# Substitutions in a nanobody designed against an HxlR family regulator

The target was a DNA-binding HxlR family transcriptional regulator from Methanococcus maripaludis.

Target sequence: MILKILSKKHVKEILKTIESHKSIYYGQLKKETGLNSGNLSKLLNELLDFGFITKEEVPTDTKIINVYYDLTEKGKEALKVYEIIDRLS

Starting nanobody, numbered sequentially along the chain: QVQLQESGGGLVQAGGSLRLSCAASGYTDDIDVMAWYRQAPGKEREFVAAIYFFGSTNYADSVKGRFTISRDNAKNTVYLQMNSLKPEDTAVYYCAAIEFGEYPPKSYWGQGTQVTVSS

Predicted starting complex, target first:
């Protein structure tokens, strides 16, 4: 349910943080939101499943994959939903 | 601090199988990756496999199709199932836990477990 996902704690913050960076490294997103690995990864997976964000996996010299997130067009529309809610509040 | 304890190493004949375990304890809430590396005598430590808390895995080319990394979410334990072992797989295998965030990422290492594959 889209409204259920968008109402979860931290989801608005996550989407706005991704928007402000236009392609944010997972480590940076974790640092800026202050979420632990479990909470953040769970929310990111839900946002991926609903199509609000995309994930890009980038190999490194150490072979550990760096992960970057960006908004889809649907994700950008989700931010407009928060603006509408703010106006109705 | 994170502490890592490997187990499951040993001596095995070529073509055989072993399963390594790595249990993480301490403050594990910020672990993003658990990985296996290995080091043979006189060689540099090399990447073997990684599992990411967000679900992805990756493998070194030399072990693809033979090794499988998996995780038991409830126990903070990672496994490396090693099949079709070759003498070239002989090495000390190290478990690592990696926390993204600060640069460079924090890493924690186990003491290593010996795997010996005889001809």
């Amino acid at each position: 349910m889209i409204l259920k996902i968008l109402s979860k704690k931290h989801v608005k913050e996550i989407l706005k943080t991704i928007e402000s960076h236009k392609s944010i490294y997972y480590g940076q997103l974790k640092k800026e939101t202050g979420l632990n690995s479990g909470n953040l990864s769970k929310l990111l997976n839900e946002l991926l499943d609903f199509g609000f964000i995309t994930k890009e996996e980038v190999p490194t010299d150490t072979k550990i994959i760096n992960v970057y997130y960006d908004l889809t067009e649907k994700g950008k529309e989700a931010l407009k939903v928060y603006e509408i809610i703010d106006r109705l509040s | 601090q994170v502490q890592l304890q490997e187990s499951g190493g040993g001596l095995v004949q070529a073509g055989g199988s072993l399963r390594l375990s790595c249990a993480a304890s301490g403050y594990t809430d910020d672990i993003d990756v658990m990985a296996w590396y290995r080091q043979a005598p006189g060689k540099e430590r090399e990447f073997v496999a990684a599992i990411y808390f967000f679900g992805s895995t990756n493998y070194a080319d030399s072990v693809k199709g033979r090794f499988t990394i998996s995780r038991d979410n409830a126990k903070n334990t990672v496994y490396l199932q090693m099949n079709s072992l070759k003498p070239e797989d002989t090495a000390v295998y190290y478990c690592a836990a990696i926390e993204f965030g600060e640069y460079p990422p924090k890493s924690y290492w186990g003491q290593g477990t010996q795997v010996t594959v005889s001809s």

All structures and binding effects described here were computed, not measured.

Design 1. For binding to the target, D32Q+V33Y was predicted to be very harmful. In the binder's CDR1 loop, D32 had hydrogen-bonded to target Y26 and S37 and formed a salt bridge with target K30, while V33 grazed target I64. The variant could not be placed reliably on the target. Losing the negative charge, adding a bulky ring, or both may have been responsible.

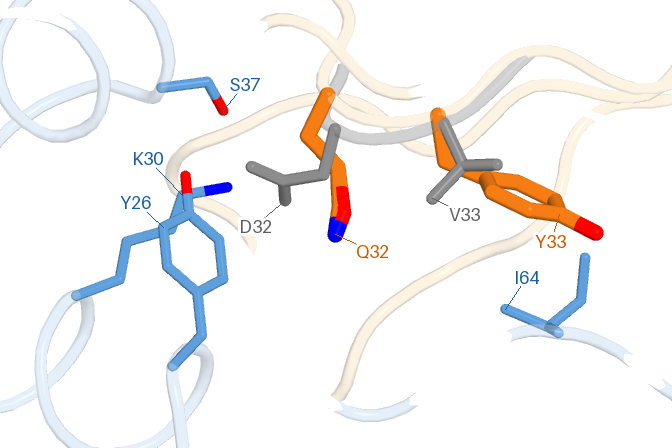
D32Q+V33Y laid onto the earlier pose, with old side chains gray, new ones orange, and target Y26, K30, S37 and I64 blue. Dashes in these pictures mark polar contacts in a single prediction; only those that persist from model to model count as bonds in the text.

Design 2. S56I+N58E likely made a much poorer binder than the starting design. In CDR2, isoleucine could not keep the hydrogen bond from S56 to target E57. Glutamate still rested on target I65 but lost the bond from N58 to the backbone of target K63, plausibly because it lacks asparagine's hydrogen-bond donor. Some CDR1 contacts also disappeared.

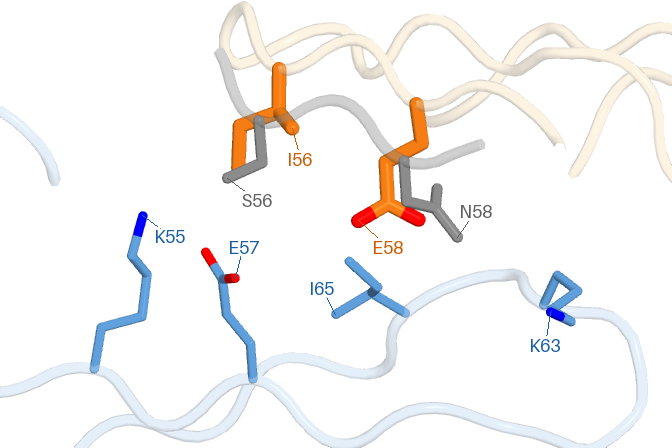
S56I+N58E beside target K55, E57, K63 and I65.

Design 3. D32S+Y52R was expected to weaken the complex greatly. Y52, in CDR2, had lain against target I64 and I65 and hydrogen-bonded to the latter's backbone. No dependable pose emerged, but charged arginine seemed a poor match for that hydrophobic patch, and serine could not replace the D32 salt bridge.

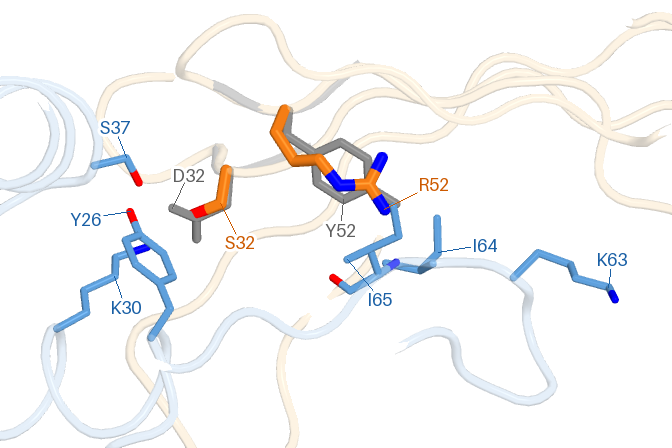
D32S+Y52R laid onto the earlier pose, near target Y26, K30, S37, I64 and I65.

Design 4. With D32I+Y52W, the binder was predicted to bind far less readily, and its placement was uncertain. Tryptophan kept an aromatic ring at position 52 but was larger and lacked the hydroxyl, while isoleucine offered none of aspartate's polar chemistry. Either could have caused the decline.

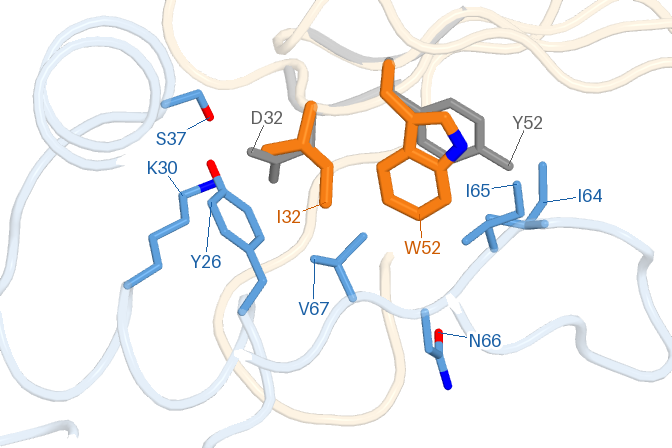
D32I+Y52W laid onto the earlier pose, near target Y26, K30, S37, I64 and I65.

Design 5. The predicted affinity of I31P+V33I fell far below that of the start. The backbone of binder I31 had hydrogen-bonded to target S37. Proline restricts the backbone and may have distorted CDR1, or the larger residue 33 may have crowded target I64, but there was no trustworthy structure to check either idea against.

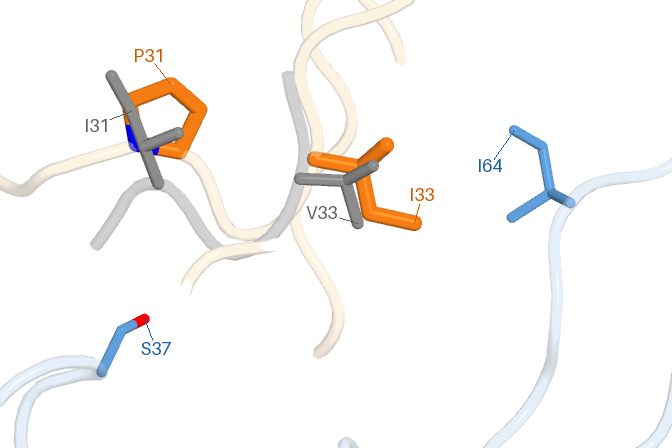
I31P+V33I beside target S37 and I64.

Design 6. When Y52D+F100I was introduced, modelled binding weakened sharply. F100, in CDR3, had nestled against target Y25, Y26 and I64, so the pair removed aromatic rings from both residues flanking that isoleucine. Lost hydrophobic packing was a plausible cause, although the variant had no reliable pose.

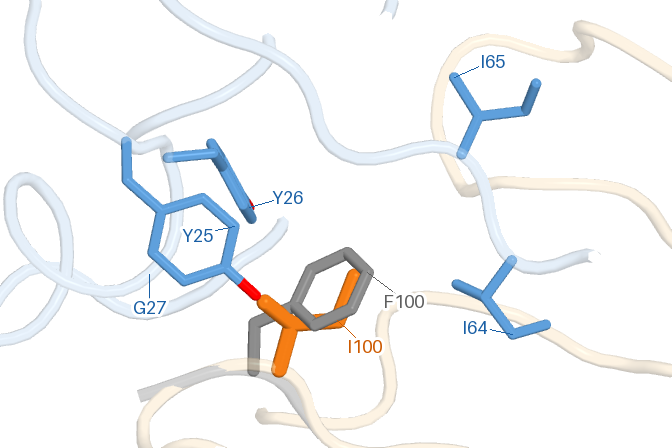
F100I among target Y25, Y26, I64 and I65.

Design 7. For binding to the target, D29G+V33T was predicted to be inconsequential. Binder position 29 lost its backbone hydrogen bond to target S37, and position 33 its light touch on target I64. These CDR1 contacts appeared dispensable, and the starting design stayed in place.

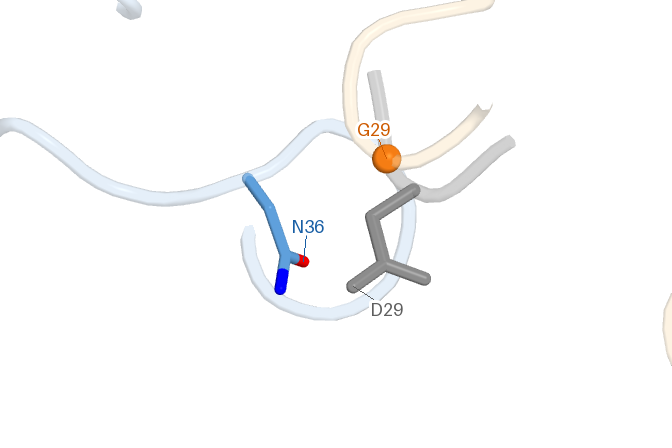
D29G beside target N36.

Design 8. F53N+G101S likely left the binder on par with the start, and was not kept. In CDR2, F53 had rested on target S37 and G38, which asparagine only skimmed. In CDR3, serine gained contact with target K30. The loss and gain may have cancelled, or both may have been minor.

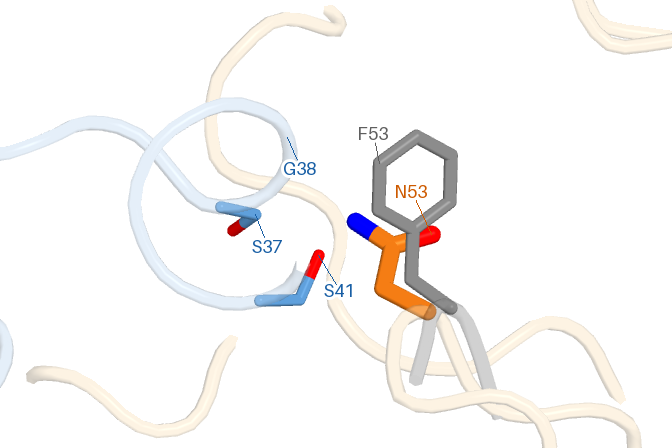
F53N beside target S37, G38 and S41.

Design 9. F53I+G101L was expected to strengthen the complex, and became the best design so far. I53 fitted against S37 and S41 on a target helix, and L101 reached target K30 and K31, although binder F100 lost its backbone hydrogen bond to K30. Lysine's long carbon stem can accommodate a hydrophobic neighbour, so these nonpolar side chains may have packed better than the polar pair in design 8.

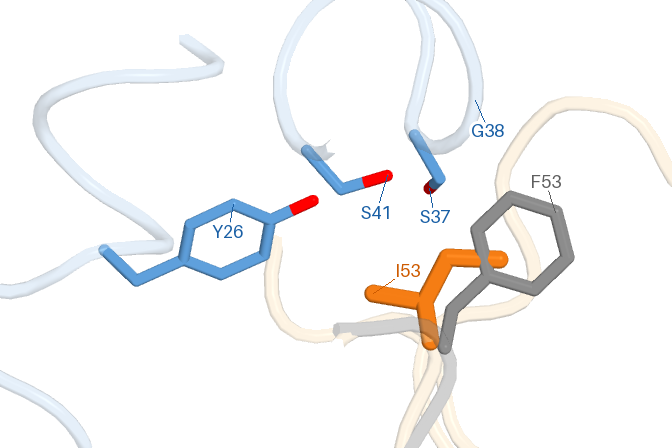
F53I beside target Y26, S37, G38 and S41.

Design 10. With T57I+P104G added, the binder was predicted to bind more readily, and both substitutions were carried forward. Position 57 in CDR2 made no lasting contact before or after, and G104 in CDR3 only brushed target Y25. Elsewhere, binder E102 settled against target Q28 and K31, and Y52 against target I64, while other contacts faded, including that of L101 with target K30. Replacing rigid proline with glycine may have let CDR3 rearrange.

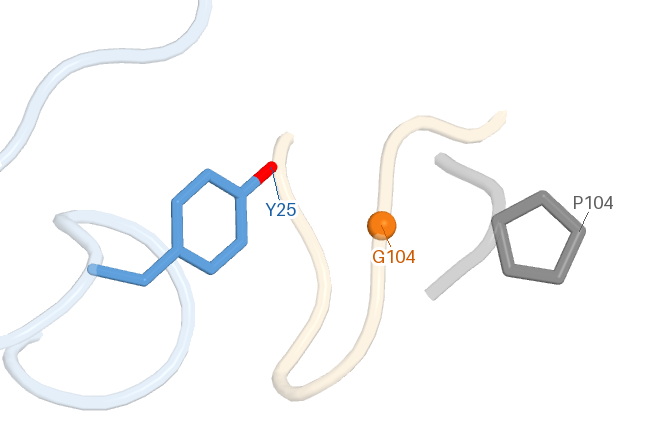
P104G beside target Y25.

Design 11. The computed affinity of Y52A+P105T showed a steep decline from the best design so far. Alanine gave up the tyrosine's packing on target I64 and I65 and its hydrogen bond. P105, in CDR3, had only grazed target Y25, which made Y52A the likelier cause, though a change in loop shape remained possible.

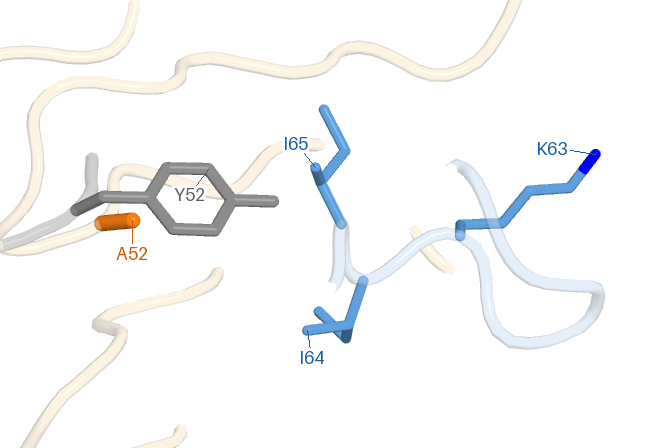
Y52A beside target K63, I64 and I65.

Design 12. When D32A+F100M was introduced, predicted binding became much weaker, and no convincing pose was found. Alanine could supply neither the salt bridge nor the side-chain hydrogen bonds of D32. Flexible methionine may also have been a poor substitute for a flat ring against target Y25 and Y26.

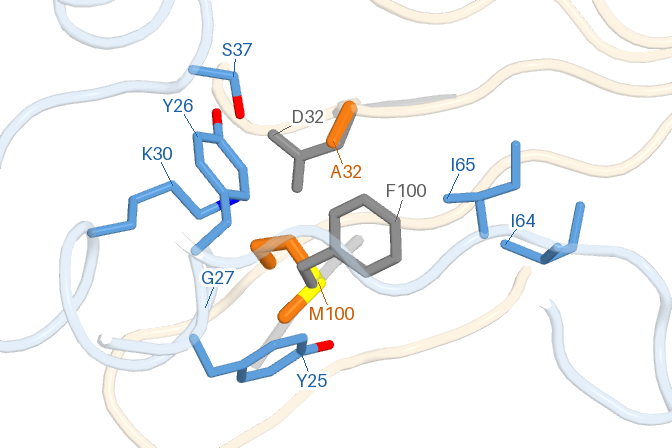
D32A+F100M laid onto the earlier pose, near target Y25, Y26, K30, S37 and I64.

Design 13. For binding to the target, D30N+Y52Q was computed to be very harmful. In CDR1, N30 kept the backbone hydrogen bonds to target K30 and S37 and added contacts with N36 and S37. Q52 still bonded to target I65 but no longer covered I64. The missing ring or lost negative charge may have mattered, though the contacts hardly explained so large a drop.

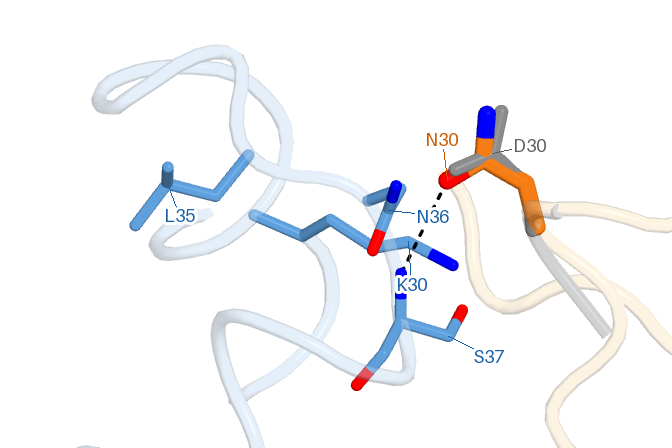
D30N beside target K30, L35, N36 and S37.

Design 14. I53F+G104P likely made a much poorer binder than the best design so far. Both substitutions restored starting residues. Phenylalanine only skimmed target S41, where isoleucine had sat against S37 and S41, and binder E102 lost its packing with target Q28 and K31. This suggested that I53, G104 or both had contributed to the earlier gains.

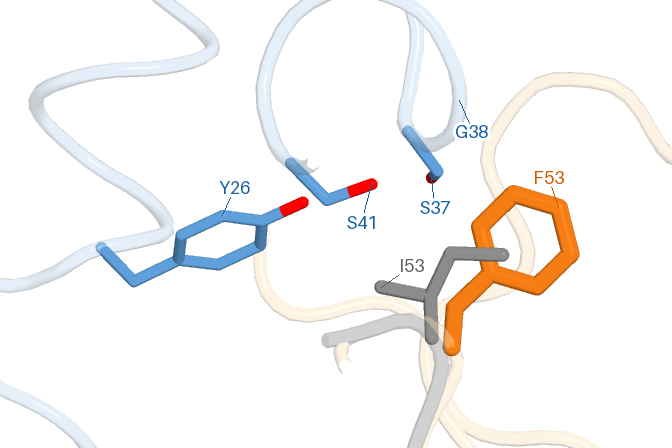
I53F beside target Y26, S37, G38 and S41.

Design 15. D30A+Y103A was expected to weaken the complex. A30 preserved the backbone hydrogen bonds to target K30 and S37, and position 103 in CDR3 lost only a faint contact with target Y25. The contacts offered no clear explanation.

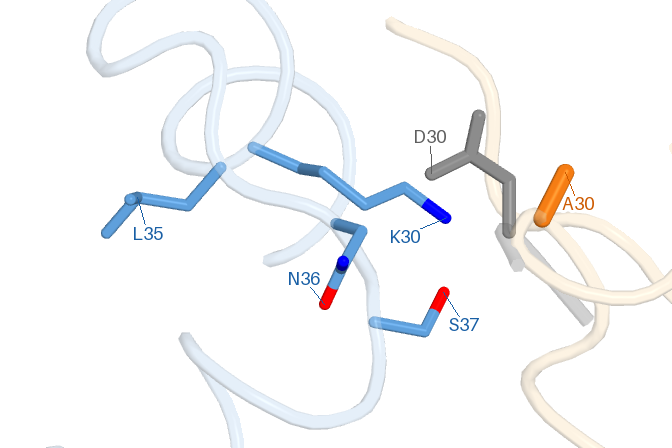
D30A beside target K30, L35, N36 and S37.

Design 16. With I31V+F54D, the binder was predicted to bind more readily, and this became the best design so far. In CDR2, position 54 traded packing against target V67 for a salt bridge with K55 on a target strand. Position 31 touched target S37 lightly either way, so the new charge pair was the likelier contributor. The gain came despite binder Y52 losing its packing with target I64, and S56 its hydrogen bond to target E57.

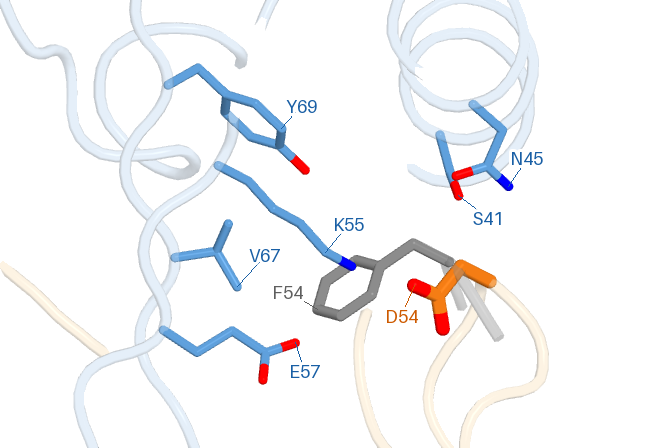
F54D among target S41, N45, K55, E57 and V67.

Design 17. The predicted affinity of I98L+E99R declined from the best design so far. In CDR3, leucine still lay against target I64, while arginine lost glutamate's slight contact with target K30. Reversing the charge near that lysine may have been unfavorable, but the contacts themselves changed little.

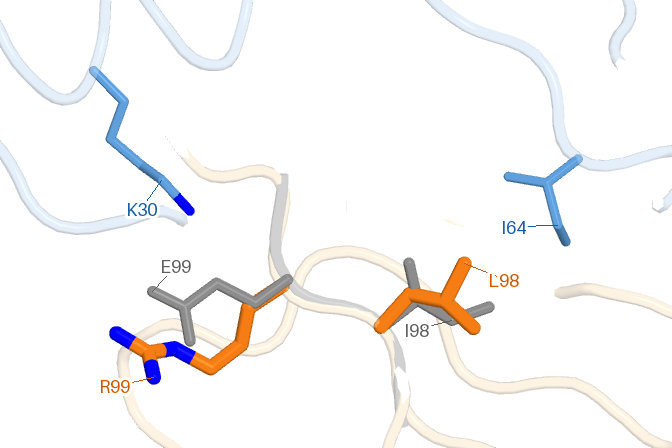
I98L+E99R beside target K30 and I64.

Design 18. When D32H+E102A was introduced, modelled binding weakened greatly. Histidine stayed against target Y26 but lost the hydrogen bonds to Y26 and S37 and the salt bridge with K30. The backbone hydrogen bonds of binder D29 and D30 vanished too, suggesting that D32 helped seat the loop. A102 kept contact with target K31 but not Q28, and removing a like charge near target E32 evidently did not compensate.

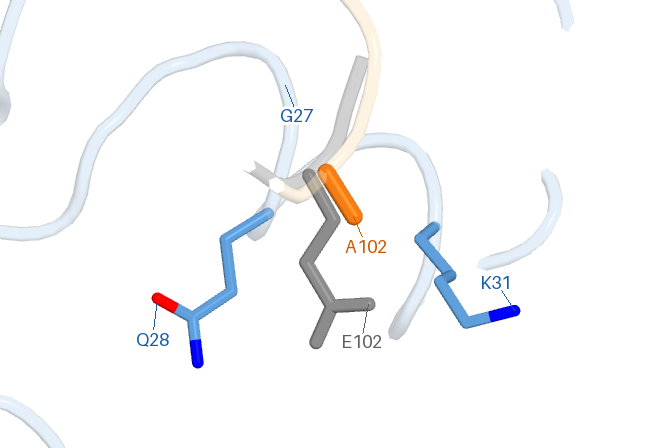
E102A beside target G27, Q28 and K31.

The best overall was design 16, which carried I31V+F53I+F54D+T57I+G101L+P104G. It was predicted to bind far better than the start, with a confidently modelled interface.

Final sequence: QVQLQESGGGLVQAGGSLRLSCAASGYTDDVDVMAWYRQAPGKEREFVAAIYIDGSINYADSVKGRFTISRDNAKNTVYLQMNSLKPEDTAVYYCAAIEFLEYGPKSYWGQGTQVTVSS

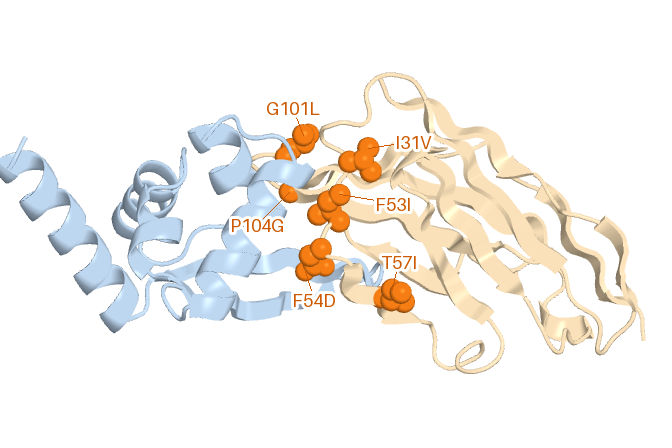
The whole final complex, with the target pale blue, the binder pale orange, and side chains that differ from the start as orange spheres.

Because substitutions always came in pairs, the lessons for single positions are inferences. The predictions most consistently favored aspartate at binder position 32, bonding to target Y26, S37 and K30, and tyrosine at 52, bonding to the backbone of target I65. Around these, the best design held target S37 and K30 through the CDR1 backbone and covered target I64 with hydrophobic V33, I98 and F100, whose ring also met target Y25 and Y26. Framework Y37 and F47 engaged target T62 and K63, respectively.

The predictions also favored a branched hydrophobic residue at binder position 53, an acidic one at 54 facing target K55, and a CDR3 with leucine at 101 and glycine at 104, where E102 lay against target Q28 and K31. They argued against replacing binder D32 or Y52 and, less conclusively, against losing D30 or the F100 ring, placing proline at 31, or putting a positive charge at 99.